The target is an SMI1/KNR4 family protein from Xanthomonas.

Target sequence: MSEISDLIELISSRRDCIVLPVAREAEISSHLPADLKSFYEVCGGVELFTHAEYPLAVSAPNELHLSNEVIVGEINLGDITDSWVIVATGRSDEYVSLDTGAERLGWCYDSFWDRHGVAGSCPVIARSFSEFLRKSVECAGQRYYWLADGFQSYGDAYDD

Starting nanobody binder, numbered sequentially like the target: QVQLQESGGGLVQAGGSLRLSCAASGRASILRSMGWFRQAPGKEREFVTAIHLLDGSTNYADSVKGRFTISRDNAKNTAYLQMNSLKPEDTAVYYCAGSPFLYALEGGIADYWGQGTQVTVSS

The two are predicted to dock like this:
Amino acid sequence: MSEISDLIELISSRRDCIVLPVAREAEISSHLPADLKSFYEVCGGVELFTHAEYPLAVSAPNELHLSNEVIVGEINLGDITDSWVIVATGRSDEYVSLDTGAERLGWCYDSFWDRHGVAGSCPVIARSFSEFLRKSVECAGQRYYWLADGFQSYGDAYDD
Amino acid sequence: QVQLQESGGGLVQAGGSLRLSCAASGRASILRSMGWFRQAPGKEREFVTAIHLLDGSTNYADSVKGRFTISRDNAKNTAYLQMNSLKPEDTAVYYCAGSPFLYALEGGIADYWGQGTQVTVSS
Repeated sequence: MSEISDLIELISSRRDCIVLPVAREAEISSHLPADLKSFYEVCGGVELFTHAEYPLAVSAPNELHLSNEVIVGEINLGDITDSWVIVATGRSDEYVSLDTGAERLGWCYDSFWDRHGVAGSCPVIARSFSEFLRKSVECAGQRYYWLADGFQSYGDAYDD
Repeated sequence: QVQLQESGGGLVQAGGSLRLSCAASGRASILRSMGWFRQAPGKEREFVTAIHLLDGSTNYADSVKGRFTISRDNAKNTAYLQMNSLKPEDTAVYYCAGSPFLYALEGGIADYWGQGTQVTVSS
């Protein structure tokens, strides 16, 4: 709770980041993880490091599109990815998914175009939205933290 | 991929009007901005206008303010550029542009480009 507020204050202080206003008319689904719901209580999304090589646009409530619709062009594939929504977008088909399924609620995945839905190549990069946001802010736009040499994921999305 | 397709270019006399359209298809829902750049022969491509898709706000290059108006139809994923009081110096290839970042176009950066449409303003 206070971590989200602290992160938003930090983001707001940077000239290369944007905090979007709260989306008062947006429908916030009750099944989203609590930290993401708290995030939407204080902003309508953020843009991180907009002038850097590795910027991120963190989704507004109305931009939490199903990852398969955006990345694959179809939904209801009968796959673990069916519960994933786009939580962040980078340059040119770079995506991060957030899991809305009950068992892994809030887990974040590398859904870059060549990794999404590919067993063995689709790492779990955070186990909560708050962790994802914090680590992204800490990298200061120099490289997406999950692409850095030495990154240790929590395993592949398809591992159980 | 996001694909952008312009239409509506052509030849017009000075003082006339044209309306350009840019239809976004594919993964268009990830866009936060759409707009136009233009490039005259022998010149660098320059920013013309942007519309920010989250709130509908707009920006214009100084050379077109008051003459050009950008608008959008979110249901069709289409942006429109109404160009009035056209001048010979508006002659250029007009490129539709898009980005998942709100203010990228004003900074001269686009993630997706159309193929361009010719606008020619004769005296």

All structures and binding outcomes here are computed predictions, not laboratory measurements.

## Mutant 1: S29L + S33T + L54R

Ser29, in the binder's CDR1, rests against target His65 and hydrogen-bonds to it through the backbone. Binder Ser33 has no steady contact, and Leu54 in CDR2 only grazes target Leu20, Asn62 and Glu63.

The mutant outperforms the starting nanobody in silico and becomes the working design. Leu29 packs against target His65, Glu69 and Val70, and binder Arg27 gains contact with target Asp93 and Tyr95. Thr33 and Arg54 touch little or nothing. Leucine's wider nonpolar surface is a plausible cause, though the three mutations are not separated.

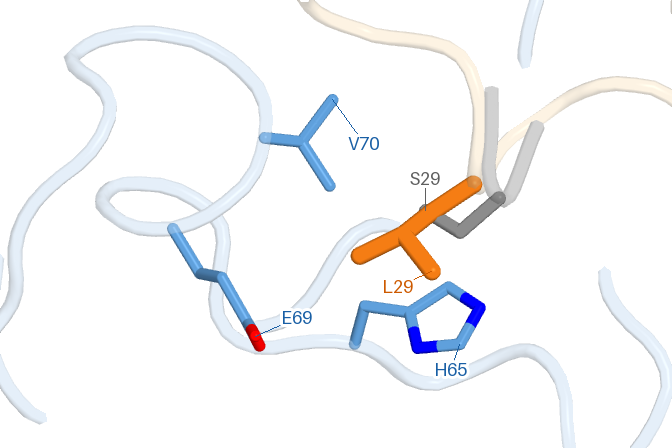
S29L beside target His65, Glu69 and Val70, with the old side chain gray, the new one orange and target residues blue. Throughout, dashed lines are the polar contacts of just the one model drawn; the description keeps to bonds found in a majority of the models.

## Mutant 2: R27M + F101K

Binder Arg27 forms a salt bridge with target Asp93, hydrogen-bonds to the backbone of Val70 and Ile71, and lies against Tyr95. Phe101, in CDR3, nestles among target Glu47, Pro55, Leu56, Ala57, Gly90 and Arg91.

The predicted effect is strongly negative, and no reliable binding pose emerges. Methionine cannot form a salt bridge, while lysine brings a charge to a site that held an aromatic ring. Either could be responsible.

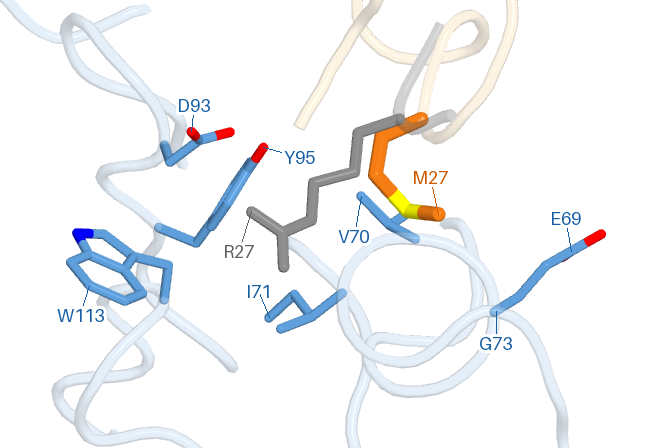
R27M, laid onto the earlier design's pose, near target Val70, Ile71, Asp93 and Tyr95.

## Mutant 3: R27E + F101M

The same two binder residues change: Arg27, paired with target Asp93, and Phe101, which spans the patch from target Pro55 to Arg91.

This mutant underperforms badly in silico. Glu27 touches only target Val70, and its negative charge probably suits the neighborhood of Asp93 poorly. Met101 keeps most of the ring's contacts but loses Arg91. The damage cannot be assigned to one position.

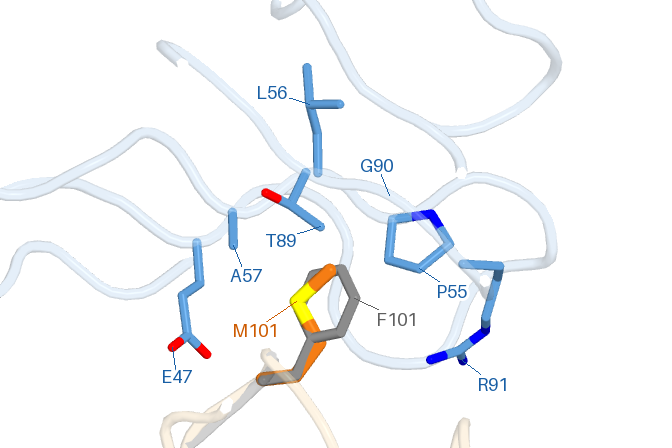
F101M among target Glu47, Pro55, Leu56, Ala57, Gly90 and Arg91.

## Mutant 4: F101L

Here only binder Phe101 changes, exchanging the ring that lies between target Glu47, Pro55 and Arg91 for a branched aliphatic group.

Predicted binding falls sharply. Leu101 reaches just target Pro55 and Ala57. The loss also spreads, as binder Arg32 gives up its salt bridge to target Glu47 and its hydrogen bond to the Val58 backbone. Hydrophobicity alone seems insufficient: the broad, flat ring probably both covers this patch and holds neighboring contacts in place.

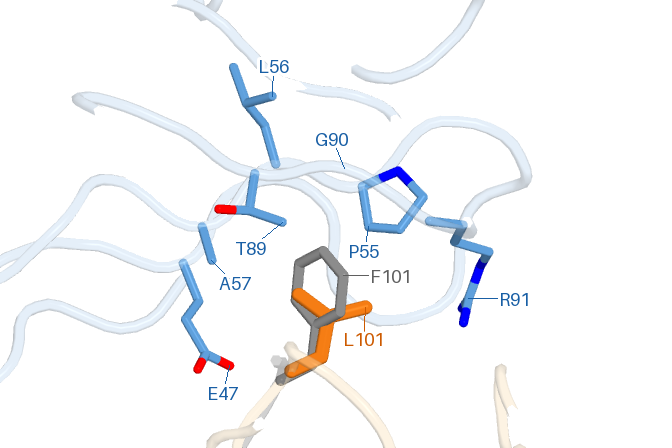
F101L with target Glu47, Pro55, Ala57, Gly90 and Arg91.

## Mutant 5: R27Y + L29S + L102K

Binder Arg27 engages target Val70, Ile71, Asp93 and Tyr95, while Leu29 covers His65, Glu69 and Val70. Leu102 in CDR3 contributes a backbone hydrogen bond to target Glu47.

In silico, the mutant underperforms the working design by a wide margin. Tyr27 packs against target Glu69 and Val70 without reaching Asp93, Ser29 has only a hydrogen bond to His65, and Lys102 preserves the backbone bond. Binder Arg54 gains a salt bridge to target Glu63, but this apparently cannot offset the thinner CDR1 contacts.

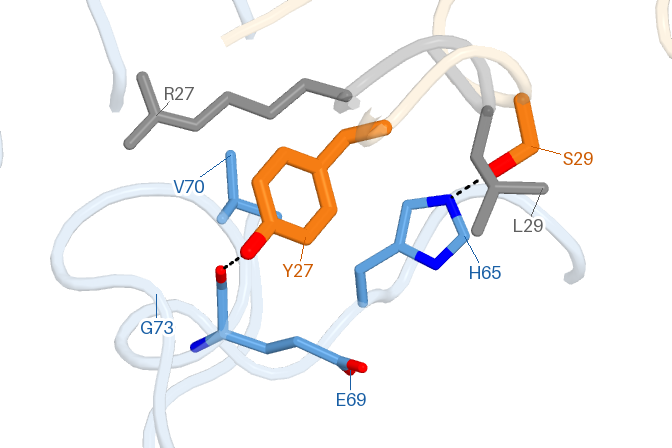
R27Y and L29S near target His65, Glu69 and Val70, with the old binder laid onto the new pose.

## Mutant 6: R54K + S99W + F101L

Binder Arg54 skims the target around Pro21, Asn62 and Glu63, and Ser99 in CDR3 just brushes Arg91. Phe101 occupies its patch around target Ala57.

The predicted effect is large and negative, leaving no dependable pose. F101L is harmful alone and may account for much of this. A bulky tryptophan nearby does not rescue it, and the effect of Lys54 is unknown.

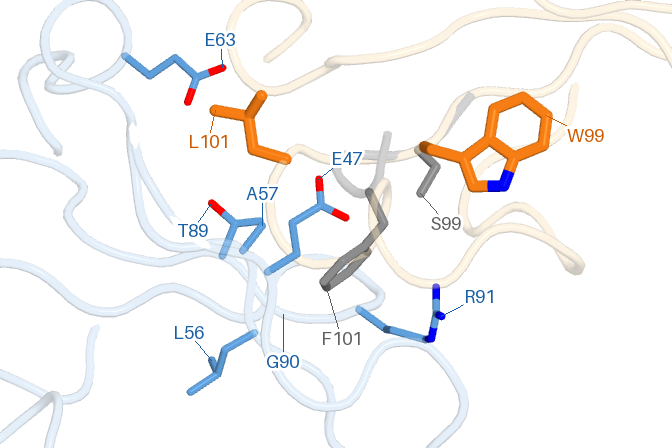
F101L and S99W, laid onto the earlier design's pose, near target Glu47, Ala57, Thr89 and Arg91.

## Mutant 7: S99Q + F101L

Binder Ser99, at the edge of target Arg91, becomes a longer polar residue, and leucine again replaces the extensively packed Phe101.

The pair underperforms heavily in silico, and its placement on the target is uncertain. Because both substitutions at position 99 accompany F101L, they reveal little about that position itself.

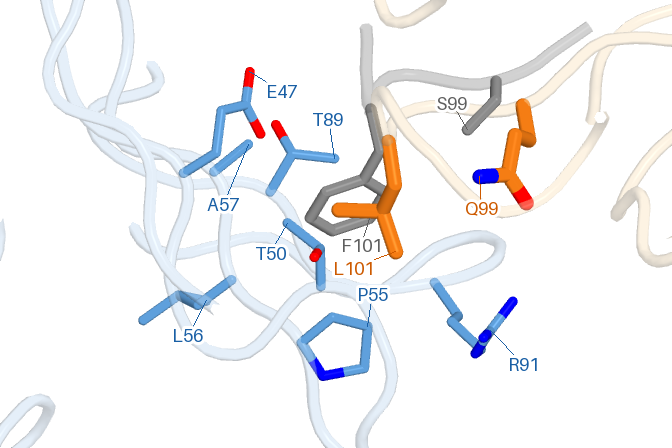
F101L and S99Q near target Glu47, Pro55, Ala57 and Arg91.

## Mutant 8: L102R

Binder Leu102 hydrogen-bonds to target Glu47 through its backbone. Arginine places a positive side chain near that acid.

The predicted effect is negative. Arg102 keeps the backbone bond but forms no salt bridge, so the contacts do not explain the decline. Opposite charges on nearby residues do not guarantee a useful pairing.

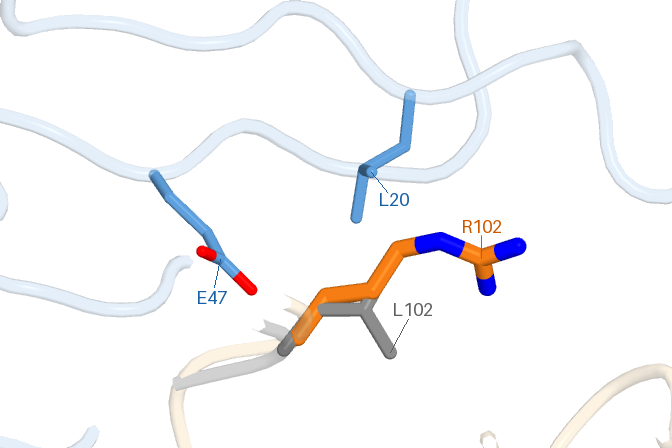
L102R beside target Leu20 and Glu47.

## Mutant 9: Y112N

Tyr112, at the end of the binder's CDR3, makes only glancing contact with target Ser92 and Asp93.

With asparagine there, the binder outperforms the working design in silico and takes its place. Asn112 has no steady target contact, so the gain has no evident explanation at the interface. An indirect effect on the loop's shape is possible.

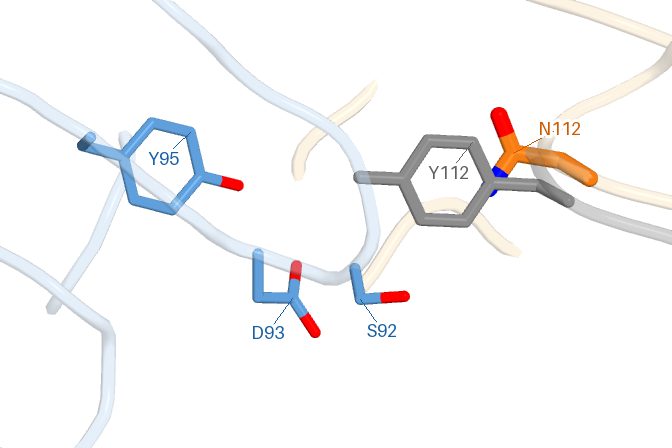
Y112N near target Ser92, Asp93 and Tyr95.

## Mutant 10: L29F + R32M + R54G

Binder Leu29 lies across target His65, Glu69 and Val70. Arg32 in CDR1 forms salt bridges with target Glu47 and Glu63 and a hydrogen bond to the Val58 backbone. In the current working design, Arg54 hydrogen-bonds to the backbone of target Pro21.

The predicted effect is severely negative, with no credible pose. Methionine can reproduce none of Arg32's polar interactions, which makes it a likely culprit, although the larger Phe29 or flexible Gly54 may contribute.

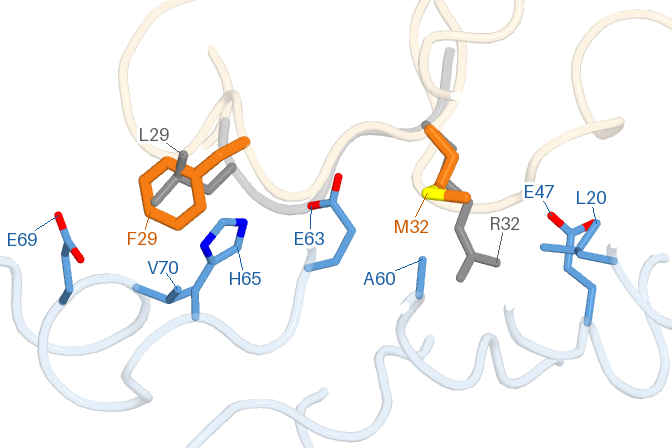
R32M and L29F near target Glu47, Glu63, His65, Glu69 and Val70.

## Mutant 11: I30T

Ile30 in the binder's CDR1 packs against target Thr89 and Tyr95. Threonine is also beta-branched, but smaller and more polar.

Predicted binding is essentially unchanged, and the working design keeps isoleucine. Thr30 holds on to target Tyr95 and loses Thr89, suggesting that the latter contact contributes little.

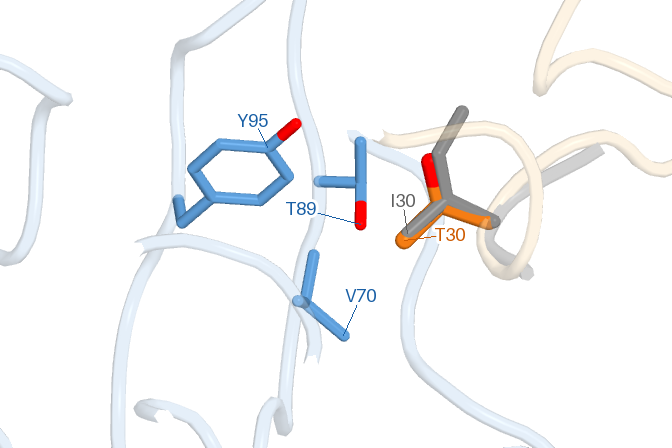
I30T beside target Val70, Thr89 and Tyr95.

## Mutant 12: R54S + Y103S + I109E

Binder Arg54 bonds to the backbone of target Pro21. In CDR3, Tyr103 rests on target Ile18, and Ile109 lies at the fringe of Arg91.

The mutant underperforms in silico. Yet every new residue finds a polar partner on the target: Ser54 hydrogen-bonds to Asn62, Ser103 hydrogen-bonds to Glu47, and Glu109 forms a salt bridge with Arg91. Such bonds compete with water and may not repay the lost packing on Ile18, though no mutation is isolated here.

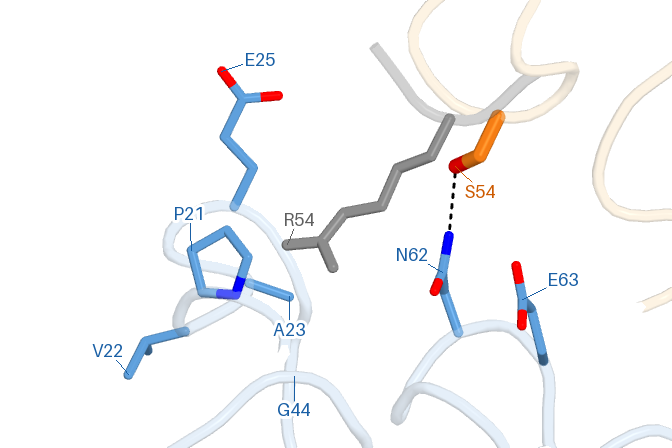
R54S near target Pro21, Asn62 and Glu63.

## Mutant 13: D111F

Asp111 in the binder's CDR3 sits against target Arg91 and forms a salt bridge with it.

Phenylalanine has a strongly negative predicted effect. The ring packs on target Pro55 and Arg91, and binder Arg54 picks up a salt bridge to target Glu63, but Arg91 loses its acidic partner. That charge pair appears to matter more than the added nonpolar contact.

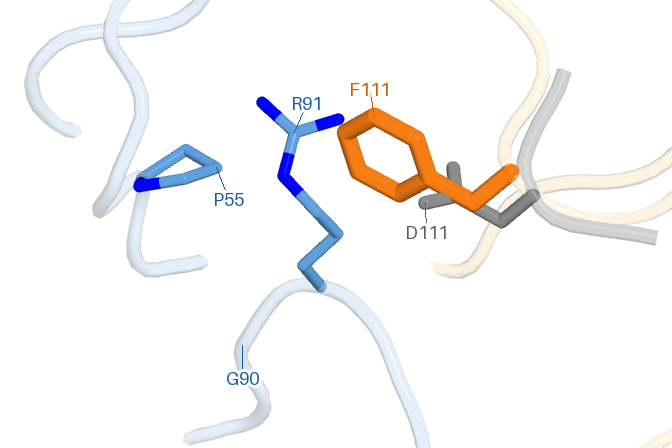
D111F beside target Pro55, Gly90 and Arg91.

## Mutant 14: R32Y + D111E

Binder Arg32 bridges target Glu47 and Glu63, while Asp111 pairs with target Arg91. One mutation removes a charge, and the other extends a charged side chain by one carbon.

Together they underperform drastically in silico, and the model cannot place the binder with confidence. Tyrosine's inability to balance two acids is a likely reason. Whether Glu111 would be tolerated alone remains open.

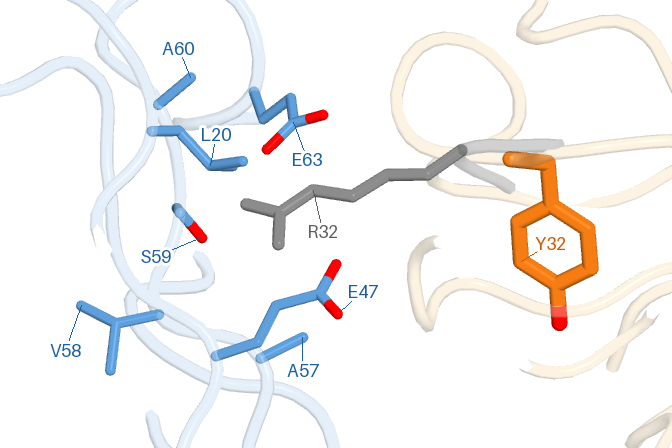
R32Y, laid onto the earlier design's pose, near target Glu47, Val58 and Glu63.

## Mutant 15: I30T + R54L

Binder Ile30 touches target Thr89 and Tyr95, and Arg54 hydrogen-bonds to the Pro21 backbone. R54L restores the starting residue.

The predicted effect is positive, and both mutations enter the working design. Thr30 packs on target Val70 and Tyr95, Leu54 packs on Glu63, and binder Arg32 regains packing against target Glu47. Since I30T alone is neutral, the gain probably comes from Leu54 or from the combination. Leucine may help seat the loop beside the Arg32 salt bridges.

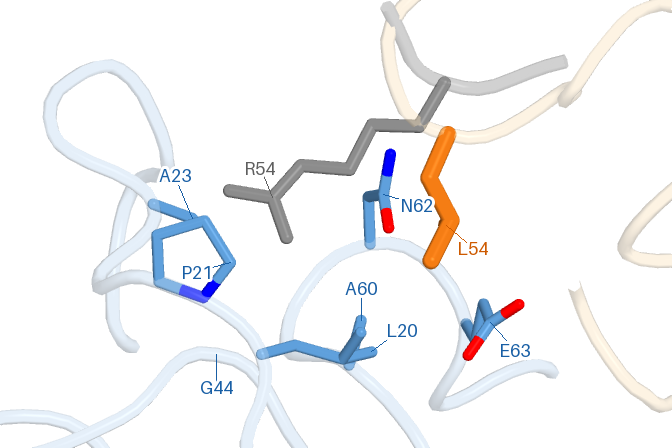
R54L near target Leu20, Pro21, Asn62 and Glu63.

## Mutant 16: R32K + I109L + D111N

Binder Arg32 engages target Glu47, Glu63 and the Val58 backbone. Ile109 grazes target Arg91, with which Asp111 forms a salt bridge.

Despite their conservative look, these mutations underperform greatly in silico. Lys32 keeps only target Glu63, Asn111 trades the salt bridge for a hydrogen bond to the Arg91 backbone, and Leu109 touches His51. Binder Phe101 also loses contact with Arg91. Lysine probably cannot span the partners reached by arginine's forked tip, and asparagine lacks the charge, but their shares of the loss are unresolved.

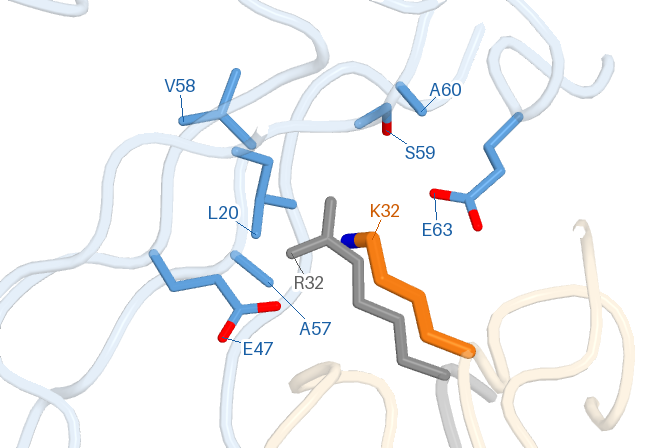
R32K near target Glu47, Val58 and Glu63.

## What the target wants from a binder

The best design is mutant 15, which carries S29L + I30T + S33T + Y112N relative to the start. It far outperforms the starting nanobody in silico, and its interface is predicted with confidence.

Final sequence: QVQLQESGGGLVQAGGSLRLSCAASGRALTLRTMGWFRQAPGKEREFVTAIHLLDGSTNYADSVKGRFTISRDNAKNTAYLQMNSLKPEDTAVYYCAGSPFLYALEGGIADNWGQGTQVTVSS

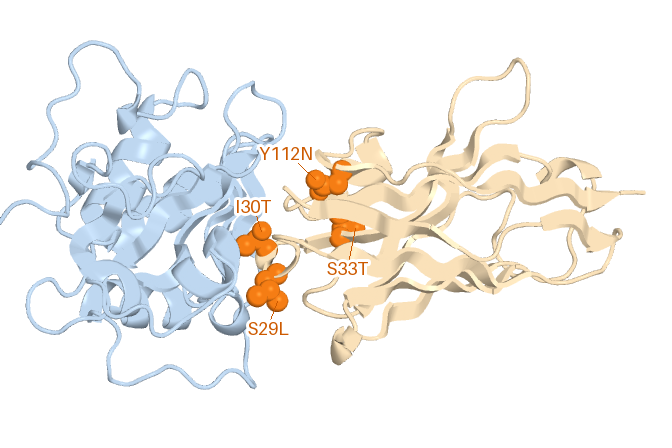
The final complex, with the target pale blue, the binder pale orange and side chains that differ from the start as orange spheres.

The predictions favor phenylalanine at binder position 101, covering the target patch around Pro55, Ala57 and Arg91, and aspartate at 111, paired with Arg91. Single mutations support both choices. They also favor arginine at 32, between target Glu47 and Glu63, and at 27, beside Asp93, although these are only replaced in combination with other mutations.

Around this core, the modelled interface suits leucine at binder position 29 against target His65, Glu69 and Val70, leucine at 54 against Glu63, and tyrosine at 103 on Ile18. Position 30 accepts threonine or isoleucine, and 112 prefers asparagine to tyrosine.

The predictions argue against shrinking the ring at 101, placing arginine at 102, or exchanging the central salt bridges for extra packing or peripheral polar bonds.